# Side-chain changes in a minibinder against a bacterial GIY-YIG domain-containing protein

Target sequence: MKRRSDRNYVLYSVTCSDTGDFYIGLTVATGRAFLRSVKVRWQKHVSRAYRENKAWAFCDFLRNNADADFRYEVIEVIRGRKNAYQRERELIAEFEPTLNTF

Starting minibinder, 93 residues: MRRLRVRYRRPDGILVRATFSGGLILIETDDPRERYDAADRLSMGVRPLGRRIKDGRAKYLFSFNRSREDVERFIRRFAERYNLTLLSVEELQ

In silico complex, binder last:
Amino acid sequence: MKRRSDRNYVLYSVTCSDTGDFYIGLTVATGRAFLRSVKVRWQKHVSRAYRENKAWAFCDFLRNNADADFRYEVIEVIRGRKNAYQRERELIAEFEPTLNTF
Amino acid sequence: MRRLRVRYRRPDGILVRATFSGGLILIETDDPRERYDAADRLSMGVRPLGRRIKDGRAKYLFSFNRSREDVERFIRRFAERYNLTLLSVEELQ
């Protein structure tokens, strides 16, 4: 069993195709099911936003786009937590994803 | 994979920017009248993810999980397809 610092991390994007709004995030890989890991992480993020009332604009966005086509992409698989977080920060700075700024 | 920012100019002077990083391509321009939706036809590895038009600016996001050579081919073919002058290719750090 690998510790989190030794595991593979999945750098991913989620895009609302109708609006072009997108999110870049990072999650721990579960075996080889990388896209499943992304979907699970996204659902947790969404559920948390609704429960904790931390991201009013984000929750409004999700409610206004509940029937939208959301596309999930595995961008990169990165070994090591430090490397993965650094890469996530780089991508967010370069792309300025609209859903990360809520 | 290497990270690139490419700048183009249209014949009318409008700038178009393409950013390649992490298997994603972001196309940005200050003129939403030009449609870059068909950029997915320039490479078999490019998939459209979304398009956003706001405040007179347009953004087009694509998935691109191909080699450096495919990226370089896209850069040239995109310019040719949309009649753009390539101004620069910059590696991001």
């Amino acid at each position: 069993m690998k510790r989190r610092s030794d595991r593979n991390y999945v750098l991913y994007s989620v895009t609302c195709s109708d609006t072009g709004d997108f999110y870049i995030g990072l999650t721990v890989a579960t075996g080889r099911a990388f896209l499943r890991s992304v979907k699970v992480r996204w659902q947790k993020h969404v559920s948390r936003a609704y429960r904790e009332n931390k991201a009013w604009a984000f929750c409004d966005f999700l409610r206004n786009n509940a029937d939208a086509d959301f596309r999930y992409e595995v961008i990169e698989v990165i070994r090591g937590r430090k490397n993965a977080y650094q890469r996530e920060r780089e991508l967010i700075a370069e792309f300025e994803p609209t859903l990360n700024t809520f | 994979m290497r990270r690139l920012r490419v700048r183009y100019r249209r014949p009318d002077g409008i700038l178009v920017r393409a950013t390649f990083s992490g298997g994603l391509i972001l196309i940005e321009t200050d003129d939403p009248r030009e449609r870059y939706d068909a950029a997915d036809r320039l490479s078999m590895g490019v998939r459209p993810l979304g398009r956003r038009i706001k405040d007179g600016r347009a953004k087009y996001l694509f998935s691109f999980n191909r080699s450096r050579e495919d990226v370089e081919r896209f850069i040239r073919r995109f310019a040719e397809r949309y009649n753009l002058t390539l101004l620069s290719v910059e590696e991001l750090q």

The site on this bacterial GIY-YIG domain-containing protein spanned strand residues, including Gly20 to Phe22 and Arg71 to Glu76, a helical face with Arg87, Glu90, Leu91, Glu94 and Phe95, and neighbouring loops. All structures and binding effects described here came from computation, not measurement.

Each step altered the best design so far, called the template. The first template was the starting binder, which could not be placed on the target with confidence.

## Step 1: Tyr8Phe, Ser21Trp and Gly23Arg

Together, these changes were expected to strengthen the complex greatly, and they were carried forward. Trp21, in the binder's second strand, hydrogen-bonded to target Glu76 and lay against Arg87, Glu90, Leu91, Glu94 and Phe95. The binder's loop residue Arg23 formed a salt bridge with target Glu73, while Phe8, in its first strand, made no lasting contact. A broad indole ring and a complementary charge plausibly anchored the binder, although neither was tested alone.

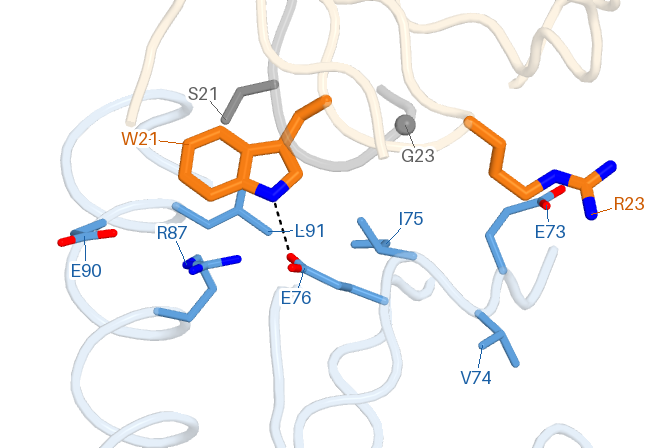
Ser21Trp and Gly23Arg near target Glu73, Glu76, Arg87 and Leu91, with old side chains gray, new ones orange and target residues blue. Here and below, any dashes link polar atoms that lie close in one sampled model; the text follows the consensus of the predictions, so the two can differ.

## Step 2: Arg3Gln, Thr19Ile and Leu61Phe

The predicted verdict was a large loss, with no reliable pose remaining. In the template, first-strand Arg3 had rested against the like-charged target Arg87. Second-strand Thr19 had touched target Phe95 and hydrogen-bonded to Glu94, and fifth-strand Leu61 had packed against target Phe22 and Phe95. Isoleucine lacks threonine's hydroxyl, and phenylalanine may have crowded the aromatic pair.

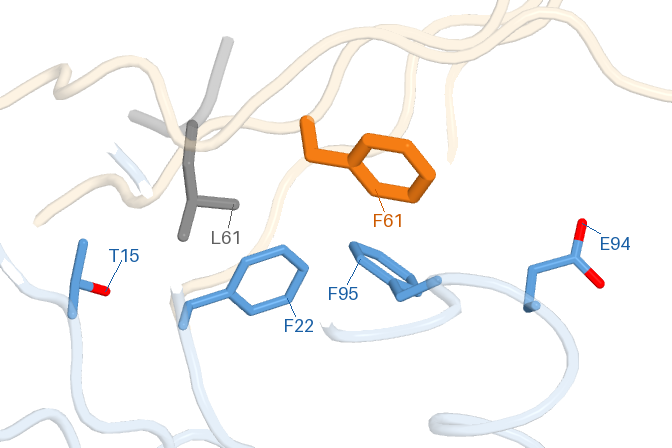
Leu61Phe beside target Phe22 and Phe95.

## Step 3: Met1Gln and Trp21Gly

With these changes, the binder appeared in the model to bind far less tightly and lost its defined position. Its terminal Met1 had made no stable contact, whereas glycine at 21 removed the entire ring that had covered the target helix and bonded to Glu76. Losing tryptophan was the likelier cause.

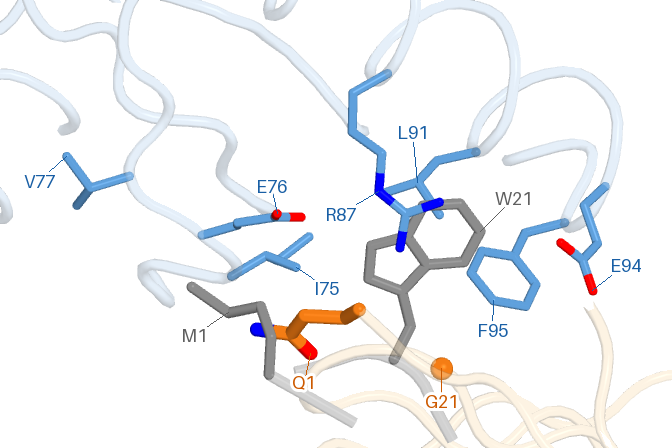
Trp21Gly and Met1Gln, with target Glu76, Arg87, Leu91 and Phe95.

## Step 4: Arg23Leu, Glu28Leu and Arg47Lys

Predicted binding after these changes was far worse than the template's, and no dependable pose emerged. Leucine could not replace the salt bridge from binder Arg23 to target Glu73, a possible explanation. The binder's third-strand Glu28 had only grazed target Glu94, and its fourth-strand Arg47 had sat near the like-charged target Arg71.

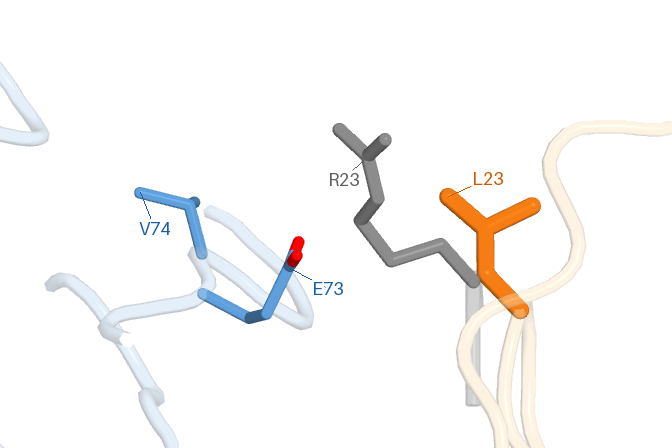
Arg23Leu beside target Glu73 and Val74.

## Step 5: Leu26Met and Lys59Arg

With this pair, the modelled association seemed to improve, and the variant became the template. Met26, in the binder's third strand, packed against target Phe95 as leucine had. In the fifth strand, Arg59 gave up lysine's hydrogen bonds to the target backbone at Phe95 and Glu96 and lay against Phe22, an aromatic partner that can suit a flat guanidinium group.

Binder Arg23 and Arg47 gained hydrogen bonds to the target backbone at Ile75 and Tyr72, respectively, while binder Leu24 and Leu49 lost some packing. The benefit could not be assigned to either change.

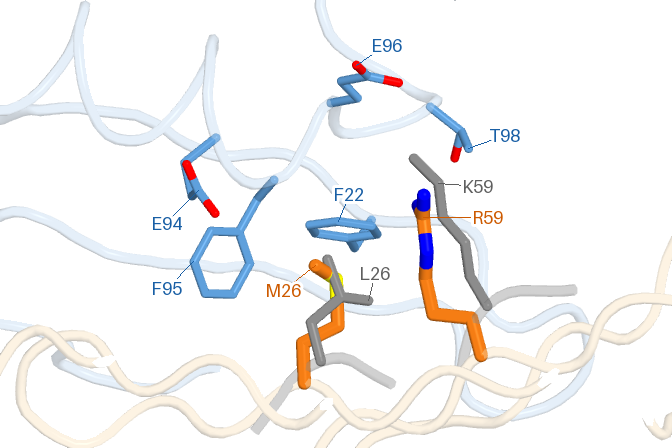
Lys59Arg and Leu26Met near target Phe22, Phe95 and Glu96.

## Step 6: Arg5Ala, Arg51Ala and Leu61Ser

These changes were expected to weaken the complex greatly. The binder's first strand lost the salt bridge from Arg5 to target Glu94, and its fourth lost the backbone pairing of Arg51 with target Gly20. Ser61 merely brushed target Phe95, where leucine had packed against Phe22. The pose shifted, and a new bridge from binder Arg3 to target Glu94 apparently could not compensate.

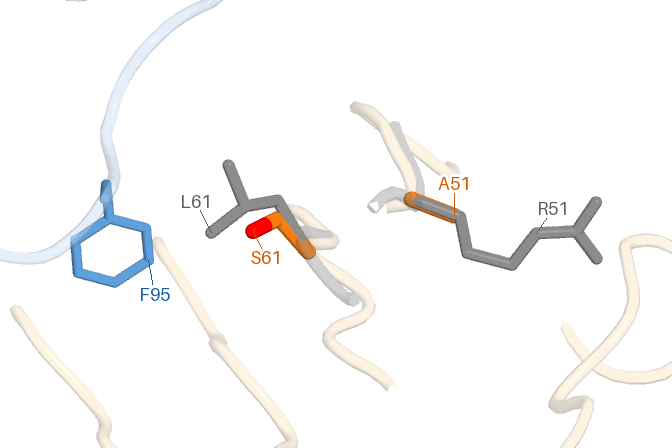
Leu61Ser and Arg51Ala with target Phe95, the old binder superimposed on the new pose.

## Step 7: Arg5Lys and Leu24Lys

The computed verdict was a heavy loss, leaving the binder's placement uncertain. Lysine at 5 retained the charge that had paired with target Glu94. At 24, in the third strand, it put a charge where leucine had met the hydrophobic target Ile75 and Phe95, probably the more disruptive change.

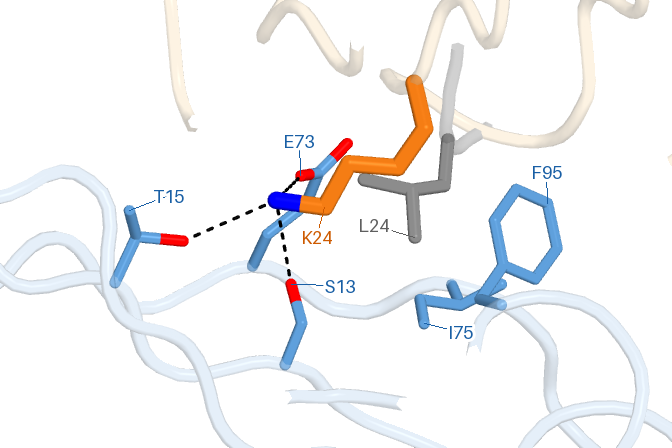
Leu24Lys near target Ile75 and Phe95.

## Step 8: Leu49Phe, Arg52Lys and Ser63Thr

With these changes, the modelled binder appeared to hold the target much less tightly. In its fourth strand, Phe49 lost leucine's contact with target Thr15, and Lys52 kept the contact with target Thr98 and the bridge to Asp21 but no longer touched Gly20. Fifth-strand Thr63 still met target Glu73, without serine's hydrogen bond. New salt bridges to target Glu96 did not rescue the variant, suggesting that close fit mattered more than added charge pairs.

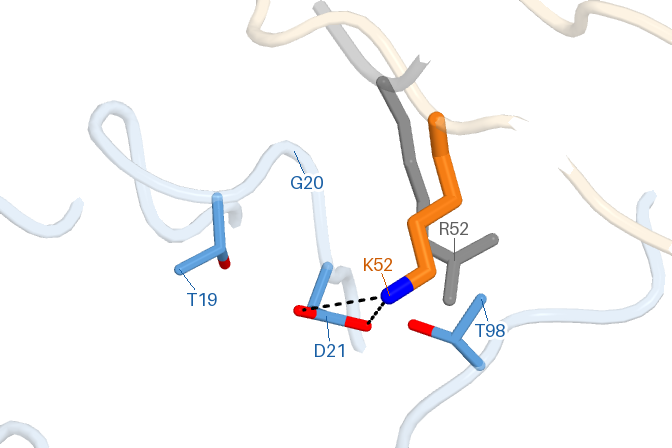
Arg52Lys beside target Gly20, Asp21 and Thr98.

## Step 9: Arg47Ser and Leu49Ile

Computed binding after these fourth-strand changes fell far below the template's. Binder Arg47 had bonded to the backbone of target Tyr72 and formed a salt bridge with Glu73, which the short serine scarcely reached. Ile49 made a backbone hydrogen bond to target Thr15 in place of leucine's packing. The pose moved, perhaps because arginine no longer tethered this strand.

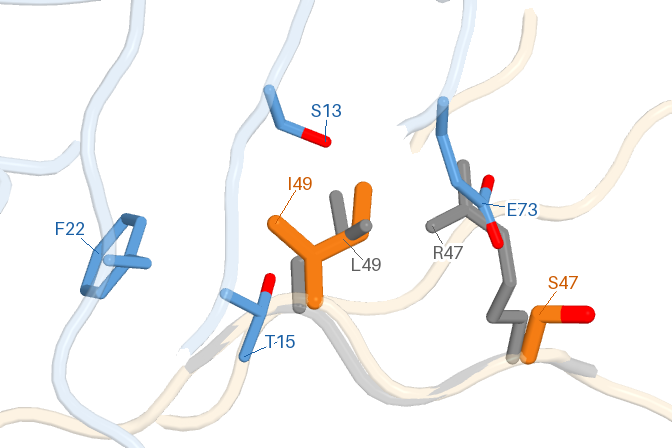
Leu49Ile and Arg47Ser near target Thr15 and Glu73, the old binder superimposed on the new pose.

## Step 10: Trp21Lys, Leu49Gln and Arg52Ser

With these changes, the predicted association seemed to deteriorate sharply, and no credible pose remained. Lysine offered a charge to the target's glutamates but lacked tryptophan's broad surface for Leu91 and Phe95. The binder also gave up the leucine that had met target Thr15 and the arginine that had paired with target Asp21, so several losses may have combined.

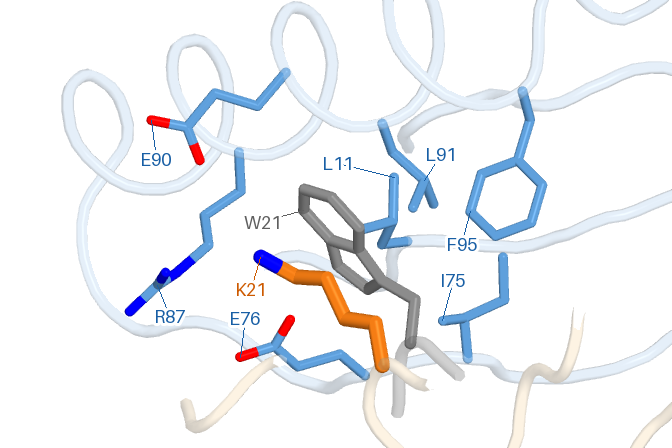
Trp21Lys among target Glu76, Glu90, Leu91 and Phe95.

## Step 11: Arg51Tyr and Ser63Tyr

The two tyrosines were expected to leave the complex much weaker, with no settled arrangement. Binder Arg51 had bonded to target Gly20 through its backbone, which tyrosine could in principle preserve. Binder Ser63 had hydrogen-bonded to target Glu73, and a bulky ring may not have fitted there.

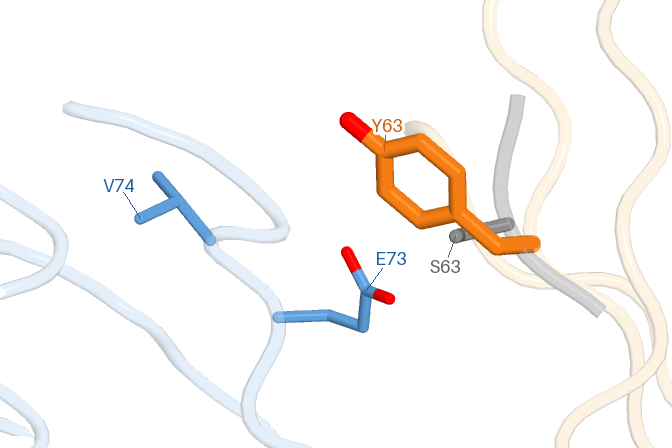
Ser63Tyr beside target Glu73 and Val74.

## Step 12: Arg51Val and Arg52Val

The predicted verdict was a loss, though milder than the preceding ones. Binder Val51 only skimmed target Thr19 and Gly20, without the backbone bond. Val52 preserved packing against target Gly20 and Thr98 but could not pair with Asp21. Valine favors strands, which, with the retained packing, may have limited the damage.

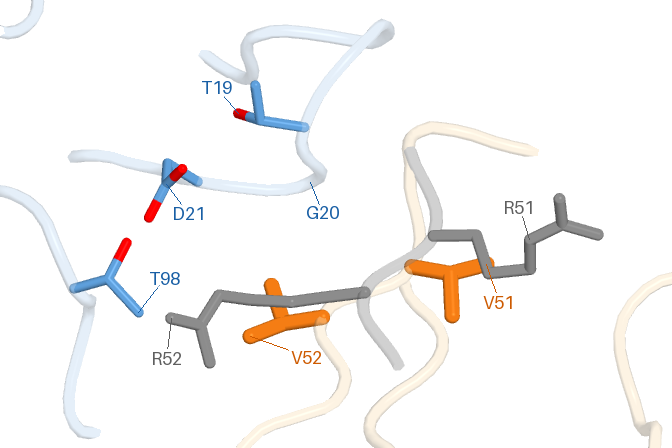
Arg52Val and Arg51Val near target Thr19, Gly20, Asp21 and Thr98.

## Step 13: Arg23Lys, Leu49Phe and Leu61Ile

With these changes, the binder appeared in the prediction to bind far less tightly. Its Lys23 kept the bridge to target Glu73 but lost the backbone bond to Ile75. Phe49 still touched target Thr15, and Ile61 met both target Phe22 and Phe95. Binder Arg47, though unchanged, lost its bonds to target Tyr72 and Glu73. These local contacts did not clearly explain so large a decline.

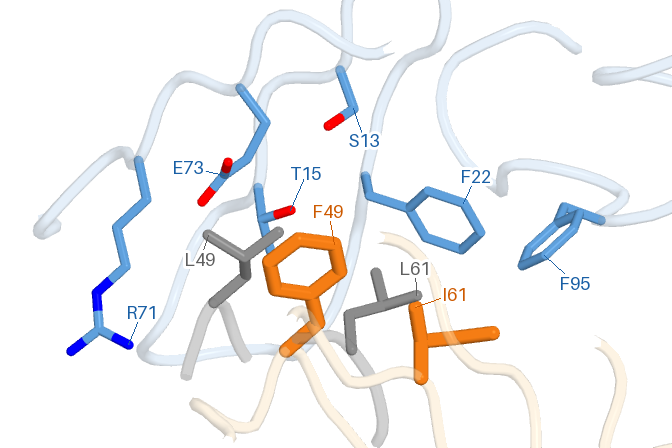
Leu49Phe and Leu61Ile near target Thr15, Phe22 and Phe95.

## Step 14: Met26Leu, Pro48Ala and Gly50Pro

Modelled binding after these changes was much poorer than the template's. Binder Leu26 maintained the contact with target Phe95. In the fourth strand, Ala48 lost proline's backbone hydrogen bond to target Arg71, while Pro50 pressed against target Thr19 and Gly20, where glycine had made little contact. Relocating a rigid proline may have distorted the strand, since binder Arg47 and Arg52 also lost contacts.

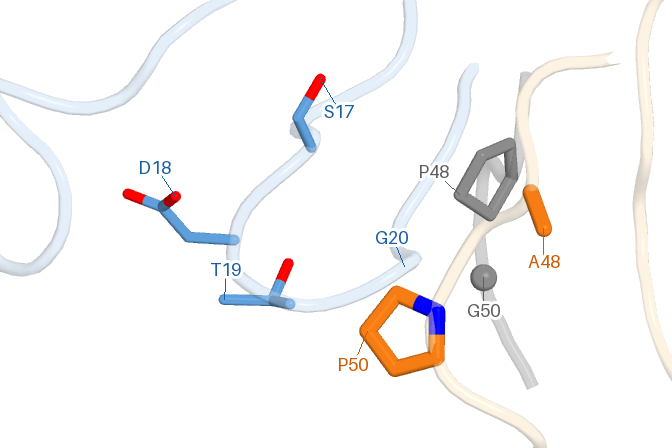
Gly50Pro and Pro48Ala with target Thr19 and Gly20, the old binder superimposed on the new pose.

## Step 15: Thr19Phe, Leu24Gly and Arg51Gly

With these changes, the computed association seemed to worsen greatly, and the binder could not be placed reliably. Phenylalanine added bulk where threonine had fitted against target Glu94 and Phe95. The glycines removed leucine's packing on target Ile75 and Phe95 and may have loosened the strand paired with target Gly20.

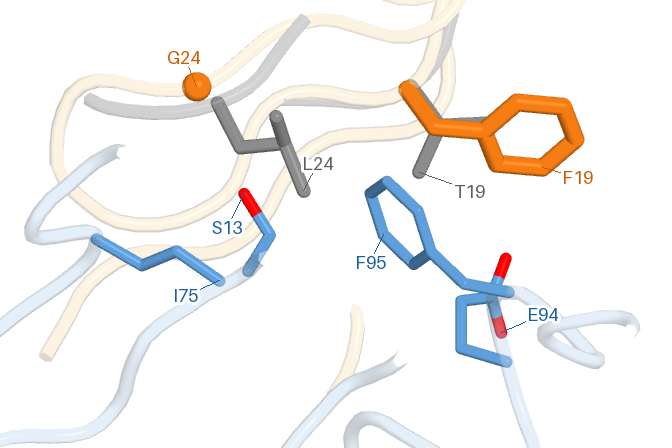
Thr19Phe and Leu24Gly near target Ile75, Glu94 and Phe95, the variant superimposed on the template's pose.

## Step 16: Arg5Glu, Trp21Glu and Gly22Glu

The three glutamates were expected to weaken the complex severely, and no trustworthy pose was found. They reversed the charge facing target Glu94, removed the tryptophan ring, and enlarged a loop glycine that had just touched target Ile75. Repulsion from target Glu76, Glu90 and Glu94 probably compounded the lost packing.

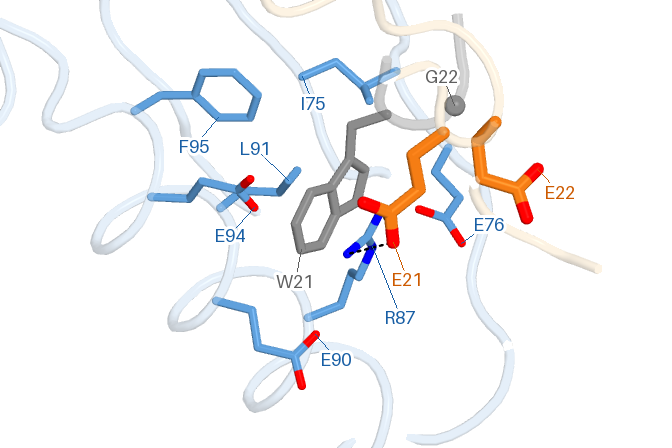
Trp21Glu and Gly22Glu near target Ile75, Glu76, Glu90 and Glu94.

## Step 17: Arg3His and Arg68Val

The predicted verdict was a gain, and both changes were kept. Binder Arg3 had formed a salt bridge with target Glu90 but sat near the like-charged Arg87, whereas His3 packed against and hydrogen-bonded to target Glu94. Binder position 68, in a loop, made no persistent contact either way. Relief of repulsion with a new hydrogen bond was a plausible explanation, but histidine was not tested alone, and contacts elsewhere also rearranged.

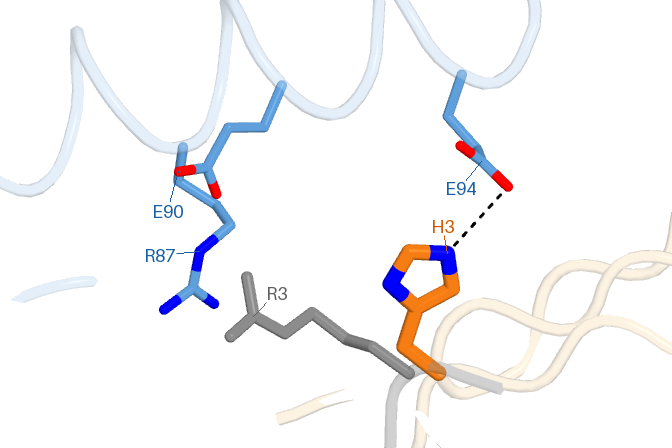
Arg3His near target Arg87, Glu90 and Glu94.

## The resulting design

The variant from step 17 was the best overall, with a confidently modelled interface and far better predicted binding than the start. It carried Arg3His, Tyr8Phe, Ser21Trp, Gly23Arg, Leu26Met, Lys59Arg and Arg68Val.

Final sequence: MRHLRVRFRRPDGILVRATFWGRLIMIETDDPRERYDAADRLSMGVRPLGRRIKDGRARYLFSFNRSVEDVERFIRRFAERYNLTLLSVEELQ

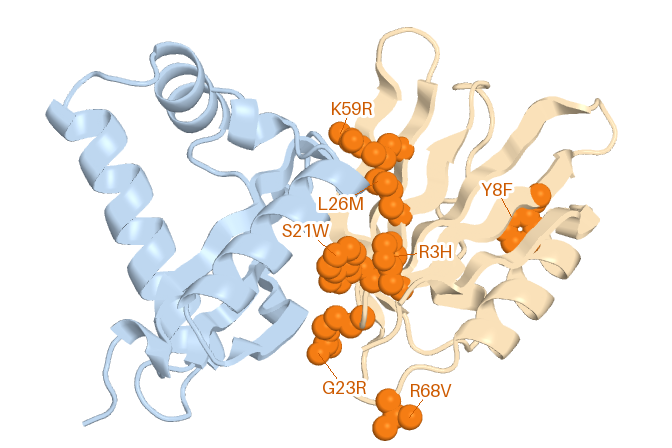
The final complex, with the target pale blue, the binder pale orange and side chains differing from the start as orange spheres.

## What the predictions favored at this site

Because changes always came in groups, these preferences remained inferences. The predictions favored tryptophan at binder position 21, covering the target helix and bonding to Glu76; every variant replacing it lost its pose. Around target Phe22 and Phe95, they favored moderately sized hydrophobic side chains, as in binder Leu24, Met26 and Leu61, flanked by Thr19 and Arg59.

The target's acidic residues were best met by binder arginines: Arg5 for Glu94, Arg23 and Arg47 for Glu73, and Arg52 for Asp21. Neutral hydrogen-bond donors suited binder positions 3 and 63, with histidine at target Glu94 and the small serine at Glu73. The best design also kept its fourth strand intact, with Leu49 against target Thr15 and the Arg51 backbone paired with target Gly20.

The predictions disfavored variants with glutamates facing the acidic helix, a charge or glycine at binder position 24, aromatic rings at 19, 49, 61 or 63, or proline at 50. Even those exchanging an interface arginine for lysine fared poorly, so matching charge alone did not appear sufficient.